# Fitting a minibinder to a four helix bundle protein

How can a binder grip a surface where nonpolar side chains lie among many acidic ones? Covering nonpolar groups is usually favorable, but a charged group that loses its water needs a polar partner in return. This site on the target, a four helix bundle protein, poses that problem to a 90-residue minibinder.

Target sequence: MKGDELAERLVDFGAGILGLVEALPKTASGRHVAEQIMRAGTSCGANYEEGRGAESRGDFVHKLSVTNKELKECRYWLKLIAKSKMLANGTATDALDECEELCAIISKSIATAKKNQADQ

Starting binder: SDEDDKNLRRKARIAFRAYRLVYRIIDKVLNGEDPEGVDDDNEDDDDPDMKEYRELIKKLKKKIKGMSPKEARDVLKKGYEDFLEKLKNR

In silico complex, binder last:
Amino acid sequence: MKGDELAERLVDFGAGILGLVEALPKTASGRHVAEQIMRAGTSCGANYEEGRGAESRGDFVHKLSVTNKELKECRYWLKLIAKSKMLANGTATDALDECEELCAIISKSIATAKKNQADQ
Amino acid sequence: SDEDDKNLRRKARIAFRAYRLVYRIIDKVLNGEDPEGVDDDNEDDDDPDMKEYRELIKKLKKKIKGMSPKEARDVLKKGYEDFLEKLKNR
Repeated sequence: MKGDELAERLVDFGAGILGLVEALPKTASGRHVAEQIMRAGTSCGANYEEGRGAESRGDFVHKLSVTNKELKECRYWLKLIAKSKMLANGTATDALDECEELCAIISKSIATAKKNQADQ
Repeated sequence: SDEDDKNLRRKARIAFRAYRLVYRIIDKVLNGEDPEGVDDDNEDDDDPDMKEYRELIKKLKKKIKGMSPKEARDVLKKGYEDFLEKLKNR
């Protein structure tokens, strides 16, 4: 999955993160995690969209790498939410699984783009 | 309140599950693959909204037969978005 469809999937991931943030505890720790995951979770799609407009393959690879970095940070916060039991009933589990899938997709896209760059 | 917070957590869980299911189906369709084998990871989830969504997905899988990949994707996205709107108001 790539191009327009991956861009839309990443927007919907960000929207899902915004909904999850609303469910976090209204405590100092919950607010801290909410701010962090909201930034990381919504930045993934923004960086991917910027990469789609790249004028060079090097810039495209860079933007995908930033997208991947943001997804990995989001994964960290989701793991922390799960381990700290901030959300009950496995609420973070599906978000974490999706985040892992998106990481794999972006990593594959990076590897493909780097291989094509090497052929220039 | 406690009840409002529980409902928000429930809705967040269901939204992510619905999102993940629909995009796995869309991926199959856009790759020219049969989405019939793509199912909800936890079909034992008895939440009425999740049950409703699983039935919607079954109907959508039938409806998209014979459609182009892009038409099928659009039908799947519309169904998912309509479900999320309903869920938001519950």

All structures and outcomes here are computed, so they are plausible predictions that no measurement has checked. Each mutant is compared with the parent, the best design so far. Residues belong to the binder unless marked as the target's.

## The middle of helix 1 and its neighbors

Which binds more strongly, the Ala12 to Leu mutant or the parent?

Prediction: the parent. Ala12, on helix 1, only grazes target Gly19, Leu20 and Thr91, and the mutant has no reliable placement on the target. Light contact need not mean spare room, and leucine may be too bulky here.

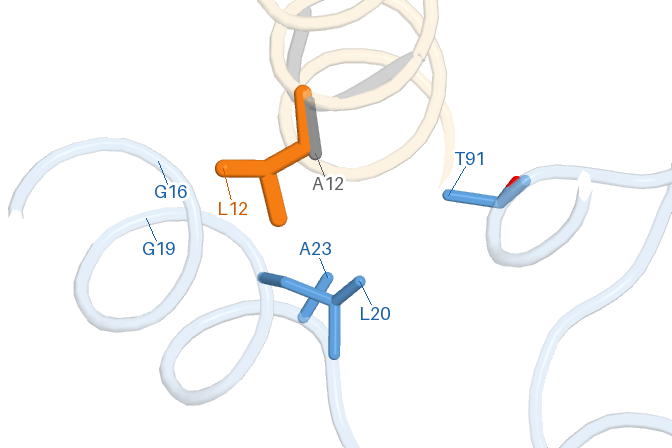
Ala12 to Leu overlaid on the parent's pose, with the old side chain gray, the new one orange, and target residues including Gly19, Leu20 and Thr91 blue. In every panel, a dashed line is a polar contact in that particular model; only those that persist from model to model count as bonds in the text.

Is Tyr19 to Phe with Asp27 to Ala affinity-enhancing, affinity-reducing or neutral?

Prediction: affinity-reducing. Tyr19 lies against target Arg9, Asp12, Phe13 and Glu98, hydrogen bonding to that glutamate and the arginine's backbone. Asp27 touches target Met1. Both mutations remove polar groups, but the mutant's pose is uncertain and neither can be blamed alone.

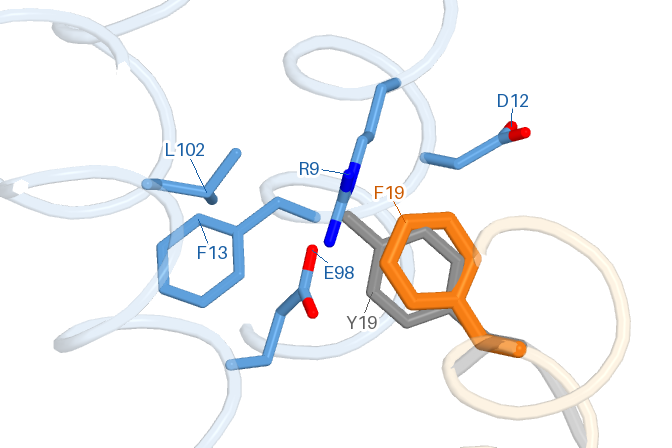
Tyr19 to Phe, overlaid near target Arg9, Asp12, Phe13 and Glu98.

Does the Phe16 to Tyr mutant gain or lose affinity?

Prediction: it loses affinity. Phe16 nestles among target Phe13, Gly16, Ile17, Leu20, Asp94 and Ala95. No dependable pose emerges for the mutant, perhaps because this largely nonpolar pocket accommodates an added hydroxyl poorly.

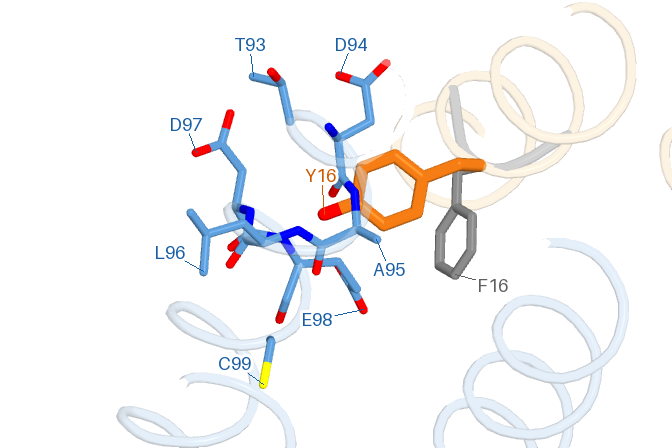
Phe16 to Tyr, overlaid near target Asp94, Ala95 and Glu98.

How would you describe the impact of Tyr23 to Lys on binding?

Prediction: negative, most likely. Tyr23 rests against target Arg9 and Asp12 and hydrogen bonds to the aspartate. The mutant's contacts are unresolved. Lysine could pair with an acid, but it lacks the flat ring and may bring positive charge too near the target's arginine.

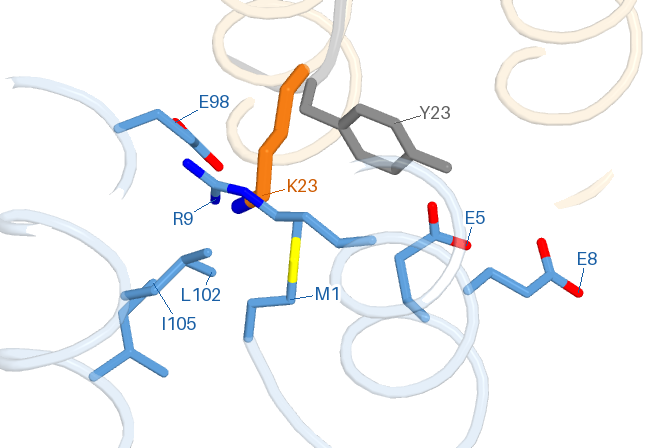
Tyr23 to Lys, overlaid near target Glu5, Glu8 and Arg9.

Does Tyr19 to Trp with Arg73 to Gln improve binding, or is it a liability?

Prediction: it's a liability. Tryptophan enlarges the ring beside target Phe13 and Glu98, while glutamine removes the charge behind a salt bridge from helix 3 to target Glu5. Either could matter, and the mutant cannot be placed reliably.

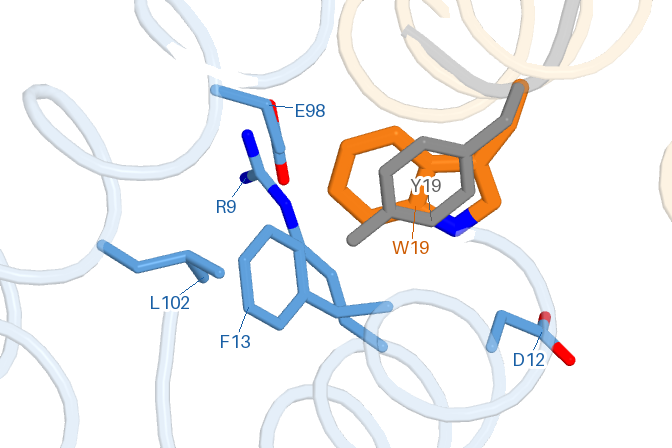
Tyr19 to Trp, overlaid near target Arg9, Phe13 and Glu98.

Is binding increased, decreased or unchanged by Ala12 to Gly with Ile26 to Arg?

Prediction: decreased. Ala12 makes only glancing contacts, and Ile26 just brushes target Glu5. With no trustworthy pose for the mutant, these explain little. Glycine may loosen the helix, but its effect is not isolated.

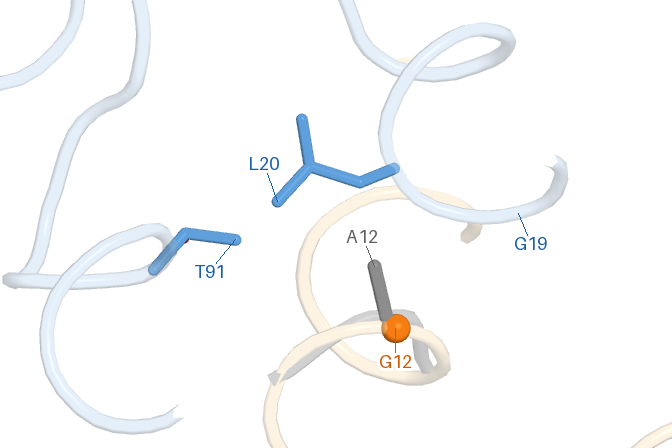
Ala12 to Gly, overlaid near target Gly19, Leu20 and Thr91.

Which binds more strongly, the parent or a mutant with Asp5 to Asn and Ala12 to Ser?

Prediction: the mutant appears stronger, and it becomes the parent. Asp5 grazes target Lys26, whereas Asn5 has no steady partner. Ser12 stays lightly against target Gly19 and Leu20 but leaves target Thr91. Further along, Arg20 gains packing against target Asp94 and Glu98. The helix may settle differently, though neither mutation can take the credit alone.

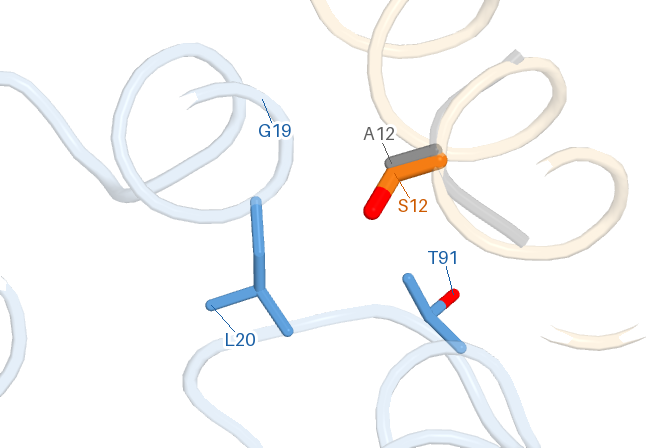
Ala12 to Ser beside target Gly19, Leu20 and Thr91.

## The face toward the target's acidic residues

Is Tyr19 to Glu affinity-enhancing, affinity-reducing or neutral?

Prediction: strongly affinity-reducing. The neutral tyrosine touches target Asp12 and Glu98, so glutamate would put a negative charge beside both acids. Repulsion is a reasonable inference, although the mutant has no clear pose to confirm it.

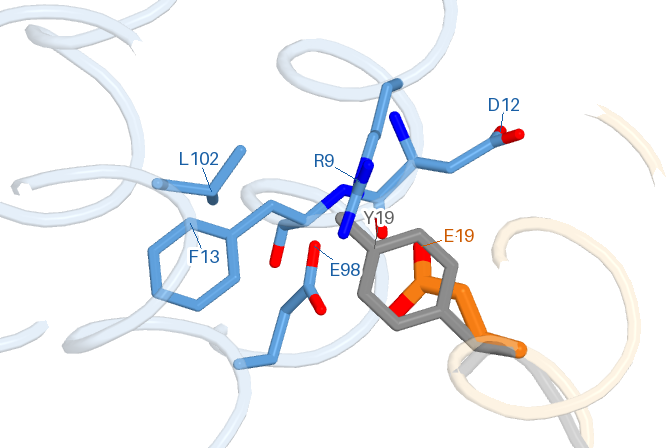
Tyr19 to Glu, overlaid near target Arg9, Asp12 and Glu98.

Does a mutant with Arg17 to Phe and Arg73 to Leu gain or lose affinity?

Prediction: it loses a great deal. Arg17 forms a salt bridge with target Asp94, as Arg73 does with target Glu5. Nonpolar replacements can keep neither, which may be why no convincing complex emerges. Each mutation's share is unknown.

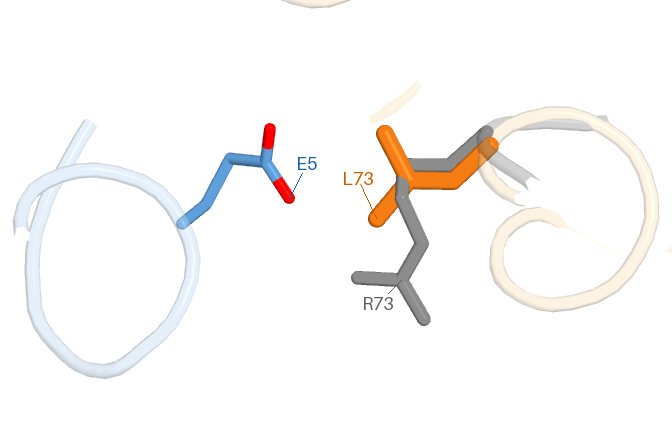
Arg73 to Leu, overlaid near target Glu5.

What impact does Phe16 to Arg with Arg17 to Lys have on binding?

Prediction: strongly negative, most likely. The mutant's placement is uncertain. Arginine would bring charge into the pocket lined by target Phe13, Ile17 and Leu20, and lysine, though still positive, may reach target Asp94 less well. Both could contribute.

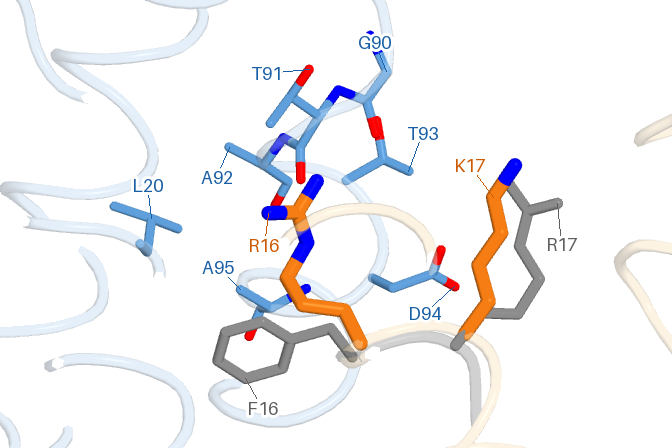
Phe16 to Arg and Arg17 to Lys, overlaid near target Leu20, Thr91 and Asp94.

Does Ala15 to Tyr improve binding, or is it a liability?

Prediction: it improves binding greatly, and is carried forward. Ala15 makes no lasting contact, but Tyr15 reaches from helix 1 to target Asp12, Ala15 and Gly16 and hydrogen bonds to the aspartate's backbone. The small target residues probably leave a shallow surface that a ring can cover.

Phe16 also gains contact with target Glu98, and Tyr23 with target Glu8. The gains apparently outweigh the costs: Tyr19 loses its bond to the backbone of target Arg9, while Arg20 nears that like-charged residue and stops packing against target Asp94.

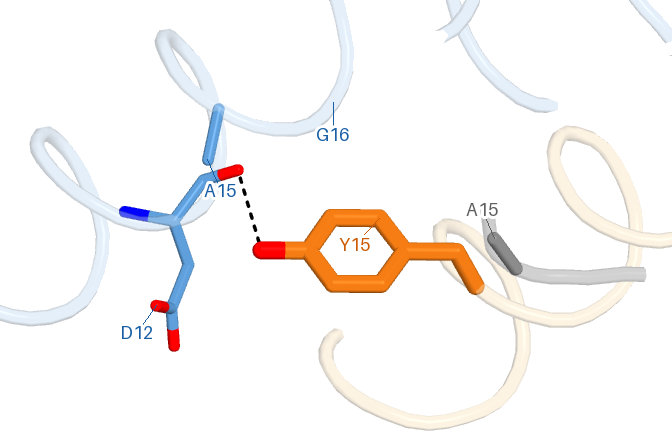
Ala15 to Tyr beside target Asp12, Ala15 and Gly16.

Is binding increased, decreased or unchanged by Ser12 to Ala with Tyr23 to Asn?

Prediction: sharply decreased. Ser12 only skims the target, whereas Tyr23 spans target Met1, Glu8, Arg9 and Asp12 and hydrogen bonds to the last. Asparagine is probably too short to do the same, but the mutant's pose is unresolved and the return to Ala12 may also count.

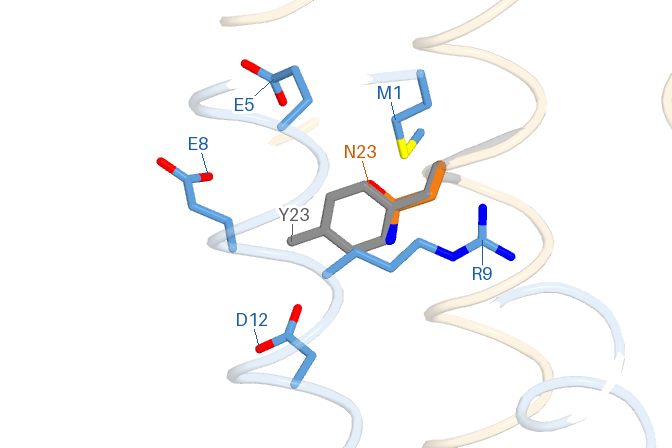
Tyr23 to Asn, overlaid near target Met1, Glu8, Arg9 and Asp12.

## The early turns of helix 1 and the central pocket

Which binds more strongly, the Arg9 to Gln mutant or the parent?

Prediction: the mutant appears stronger, and it replaces the parent. Binder Arg9 leans on the target's loop residues Leu87 and Ala88. Gln9 packs against target Leu87 and Thr91, and hydrogen bonds to that threonine and the backbone of target Ala88. A neutral amide seems to suit these uncharged partners.

Elsewhere, Asn5 gains a hydrogen bond to the backbone of target Ala23, and Arg20 leaves target Arg9 and forms a salt bridge with target Asp94. Phe16 loses contact with target Glu98.

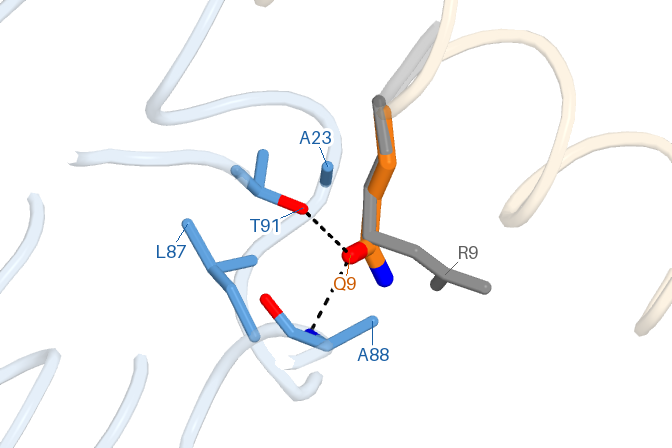
Arg9 to Gln beside target Leu87, Ala88 and Thr91.

In this parent, is Phe16 to Tyr affinity-enhancing, affinity-reducing or neutral?

Prediction: strongly affinity-reducing. Phe16 still sits among target Phe13, Gly16, Ile17, Asp94 and Ala95, and tyrosine again leaves the binder without a dependable pose. The contacts added elsewhere do not seem to make the hydroxyl tolerable.

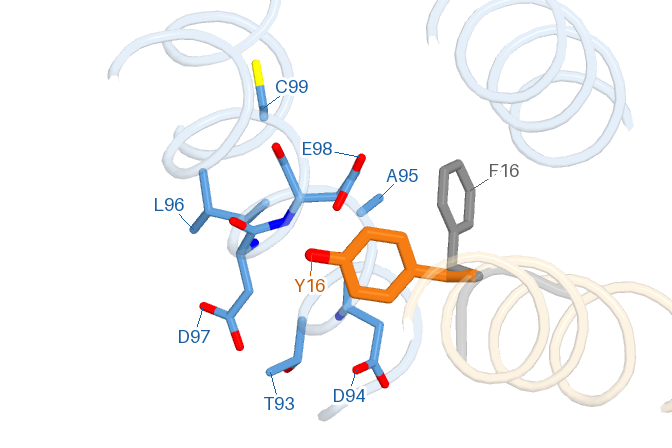
Phe16 to Tyr, overlaid near target Asp94, Ala95, Asp97 and Glu98.

Does a mutant with Phe16 to Val and Tyr23 to Phe gain or lose affinity?

Prediction: it loses much of its affinity. Valine would fill less of the pocket beside target Phe13 and Ile17, and phenylalanine cannot hydrogen bond to target Asp12. Both are plausible costs, but they arrive together and the mutant's contacts are uncertain.

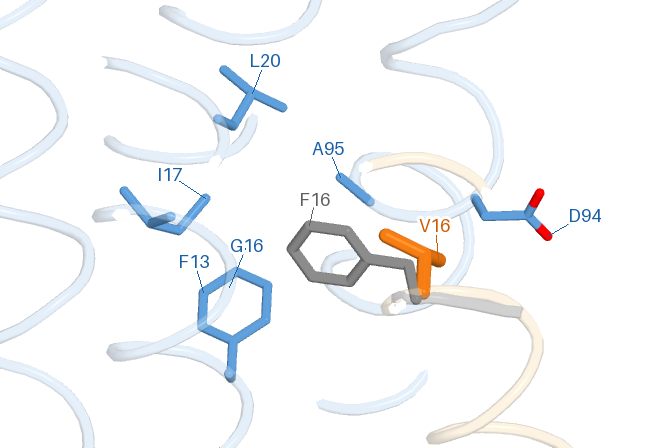
Phe16 to Val, overlaid near target Phe13, Gly16, Ile17 and Leu20.

## From the rim to the center of the interface

How would you describe the impact of Leu8 to Pro on binding?

Prediction: negative, most likely. Leu8 covers target Glu22 and Ala23, while Pro8 reaches only the alanine. Gln9 gains contact with target Ala23 but lets go of target Thr91, and Arg20 loses its bridge to target Asp94. Proline lacks a backbone NH and may distort this early turn of helix 1.

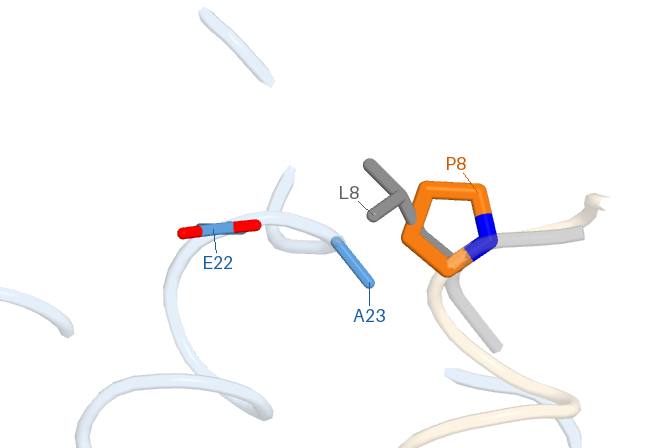
Leu8 to Pro beside target Glu22 and Ala23.

Does Asp27 to Asn improve binding, or is it a liability?

Prediction: neither; it's about neutral, and the parent stays. Both side chains touch target Met1, suggesting that the charge matters little. Tyr15 gains a hydrogen bond to target Asp12, and both it and Gln9 add packing, while Arg20 loses bridges to target Asp94 and Asp97. These shifts may cancel.

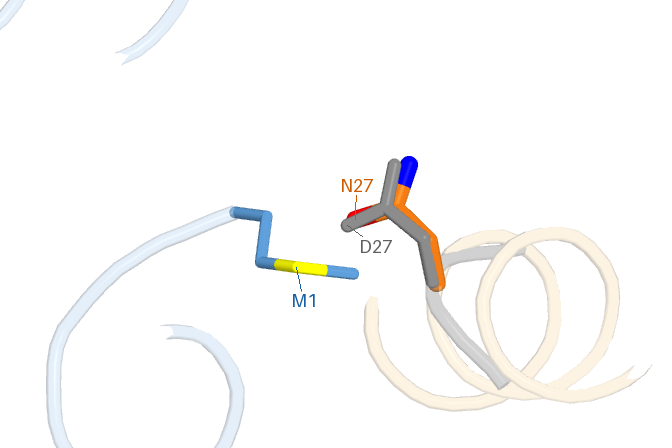
Asp27 to Asn beside target Met1.

Is binding increased, decreased or unchanged by Gln9 to Val with Lys77 to Ala?

Prediction: decreased. Val9 still touches target Thr91 but lacks glutamine's hydrogen bonds, and Ala77, on helix 3, gives up a salt bridge with target Glu5. Arg17 and Arg20 lose their bridges to target Asp94, and Asn5 its bond to target Ala23. Together these losses probably outweigh new contacts from Tyr15 and Tyr23.

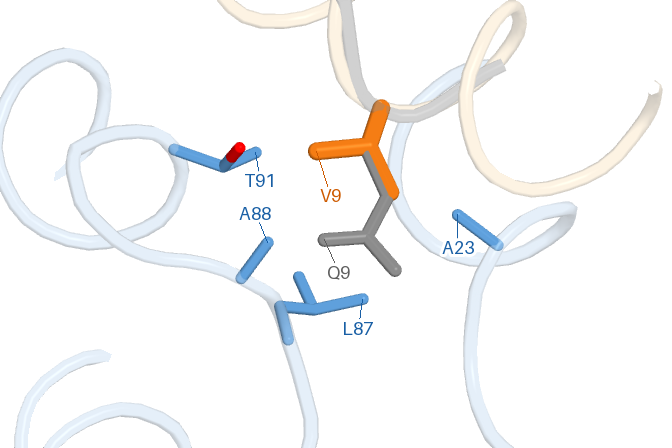
Gln9 to Val beside target Ala23, Leu87, Ala88 and Thr91.

Which binds more strongly, the Tyr19 to Thr mutant or the parent?

Prediction: the mutant appears stronger, and it is kept. Thr19 only grazes target Asp12 and Glu98, giving up tyrosine's packing and its hydrogen bond to the glutamate. Salt bridges from Arg20 to target Glu98 and from Lys77 to target Glu5 also go. However, Phe16 gains target Leu20 and Glu98, and Arg20 packs against target Glu101. With Tyr15 present, a small, neutral residue here may let its neighbors settle closer.

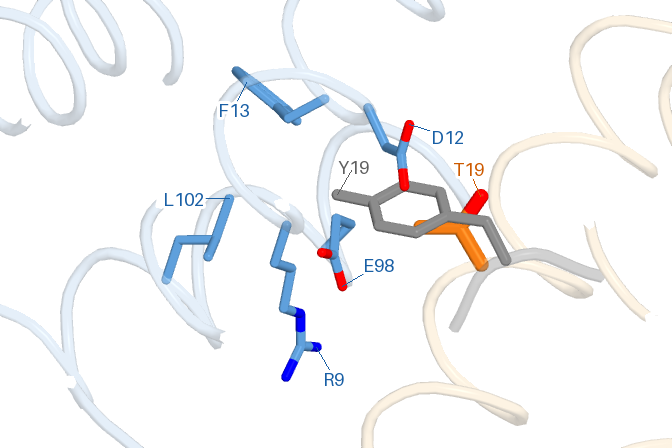
Tyr19 to Thr beside target Arg9, Asp12, Phe13 and Glu98.

## The whole interface

The best design of the series carries Asp5 to Asn, Arg9 to Gln, Ala12 to Ser, Ala15 to Tyr and Tyr19 to Thr. It is predicted to bind far better than the start, with a confidently modelled interface.

Final binder: SDEDNKNLQRKSRIYFRATRLVYRIIDKVLNGEDPEGVDDDNEDDDDPDMKEYRELIKKLKKKIKGMSPKEARDVLKKGYEDFLEKLKNR

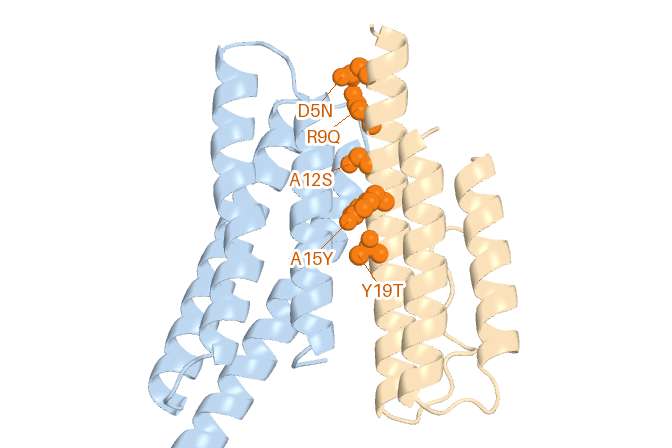
The final complex, with the target pale blue, the binder pale orange, and side chains that differ from the start as orange spheres.

What does this target want from a binder? The predictions favor an aromatic core on helix 1: Phe16 in the nonpolar pocket, Tyr15 over target Gly16, and Tyr23 hydrogen bonded to target Asp12. Nearby they favor small, neutral residues, with threonine at 19 and serine at 12, although serine's benefit is seen only together with Asn5. In the early turns, they favor Leu8 for packing and Gln9 for hydrogen bonds at the target's loop.

Around that core, the favored design meets acids with positive side chains, pairing Arg17 with target Asp94, Arg24 with target Glu101, Arg73 with target Glu5 and Lys77 with target Glu8.

The predictions argue against proline at 8, leucine's bulk at 12, a hydroxyl on the ring at 16, negative charge at 19 and lysine at 23. They also disfavor stripping away the salt bridges, though that evidence comes only from paired mutations.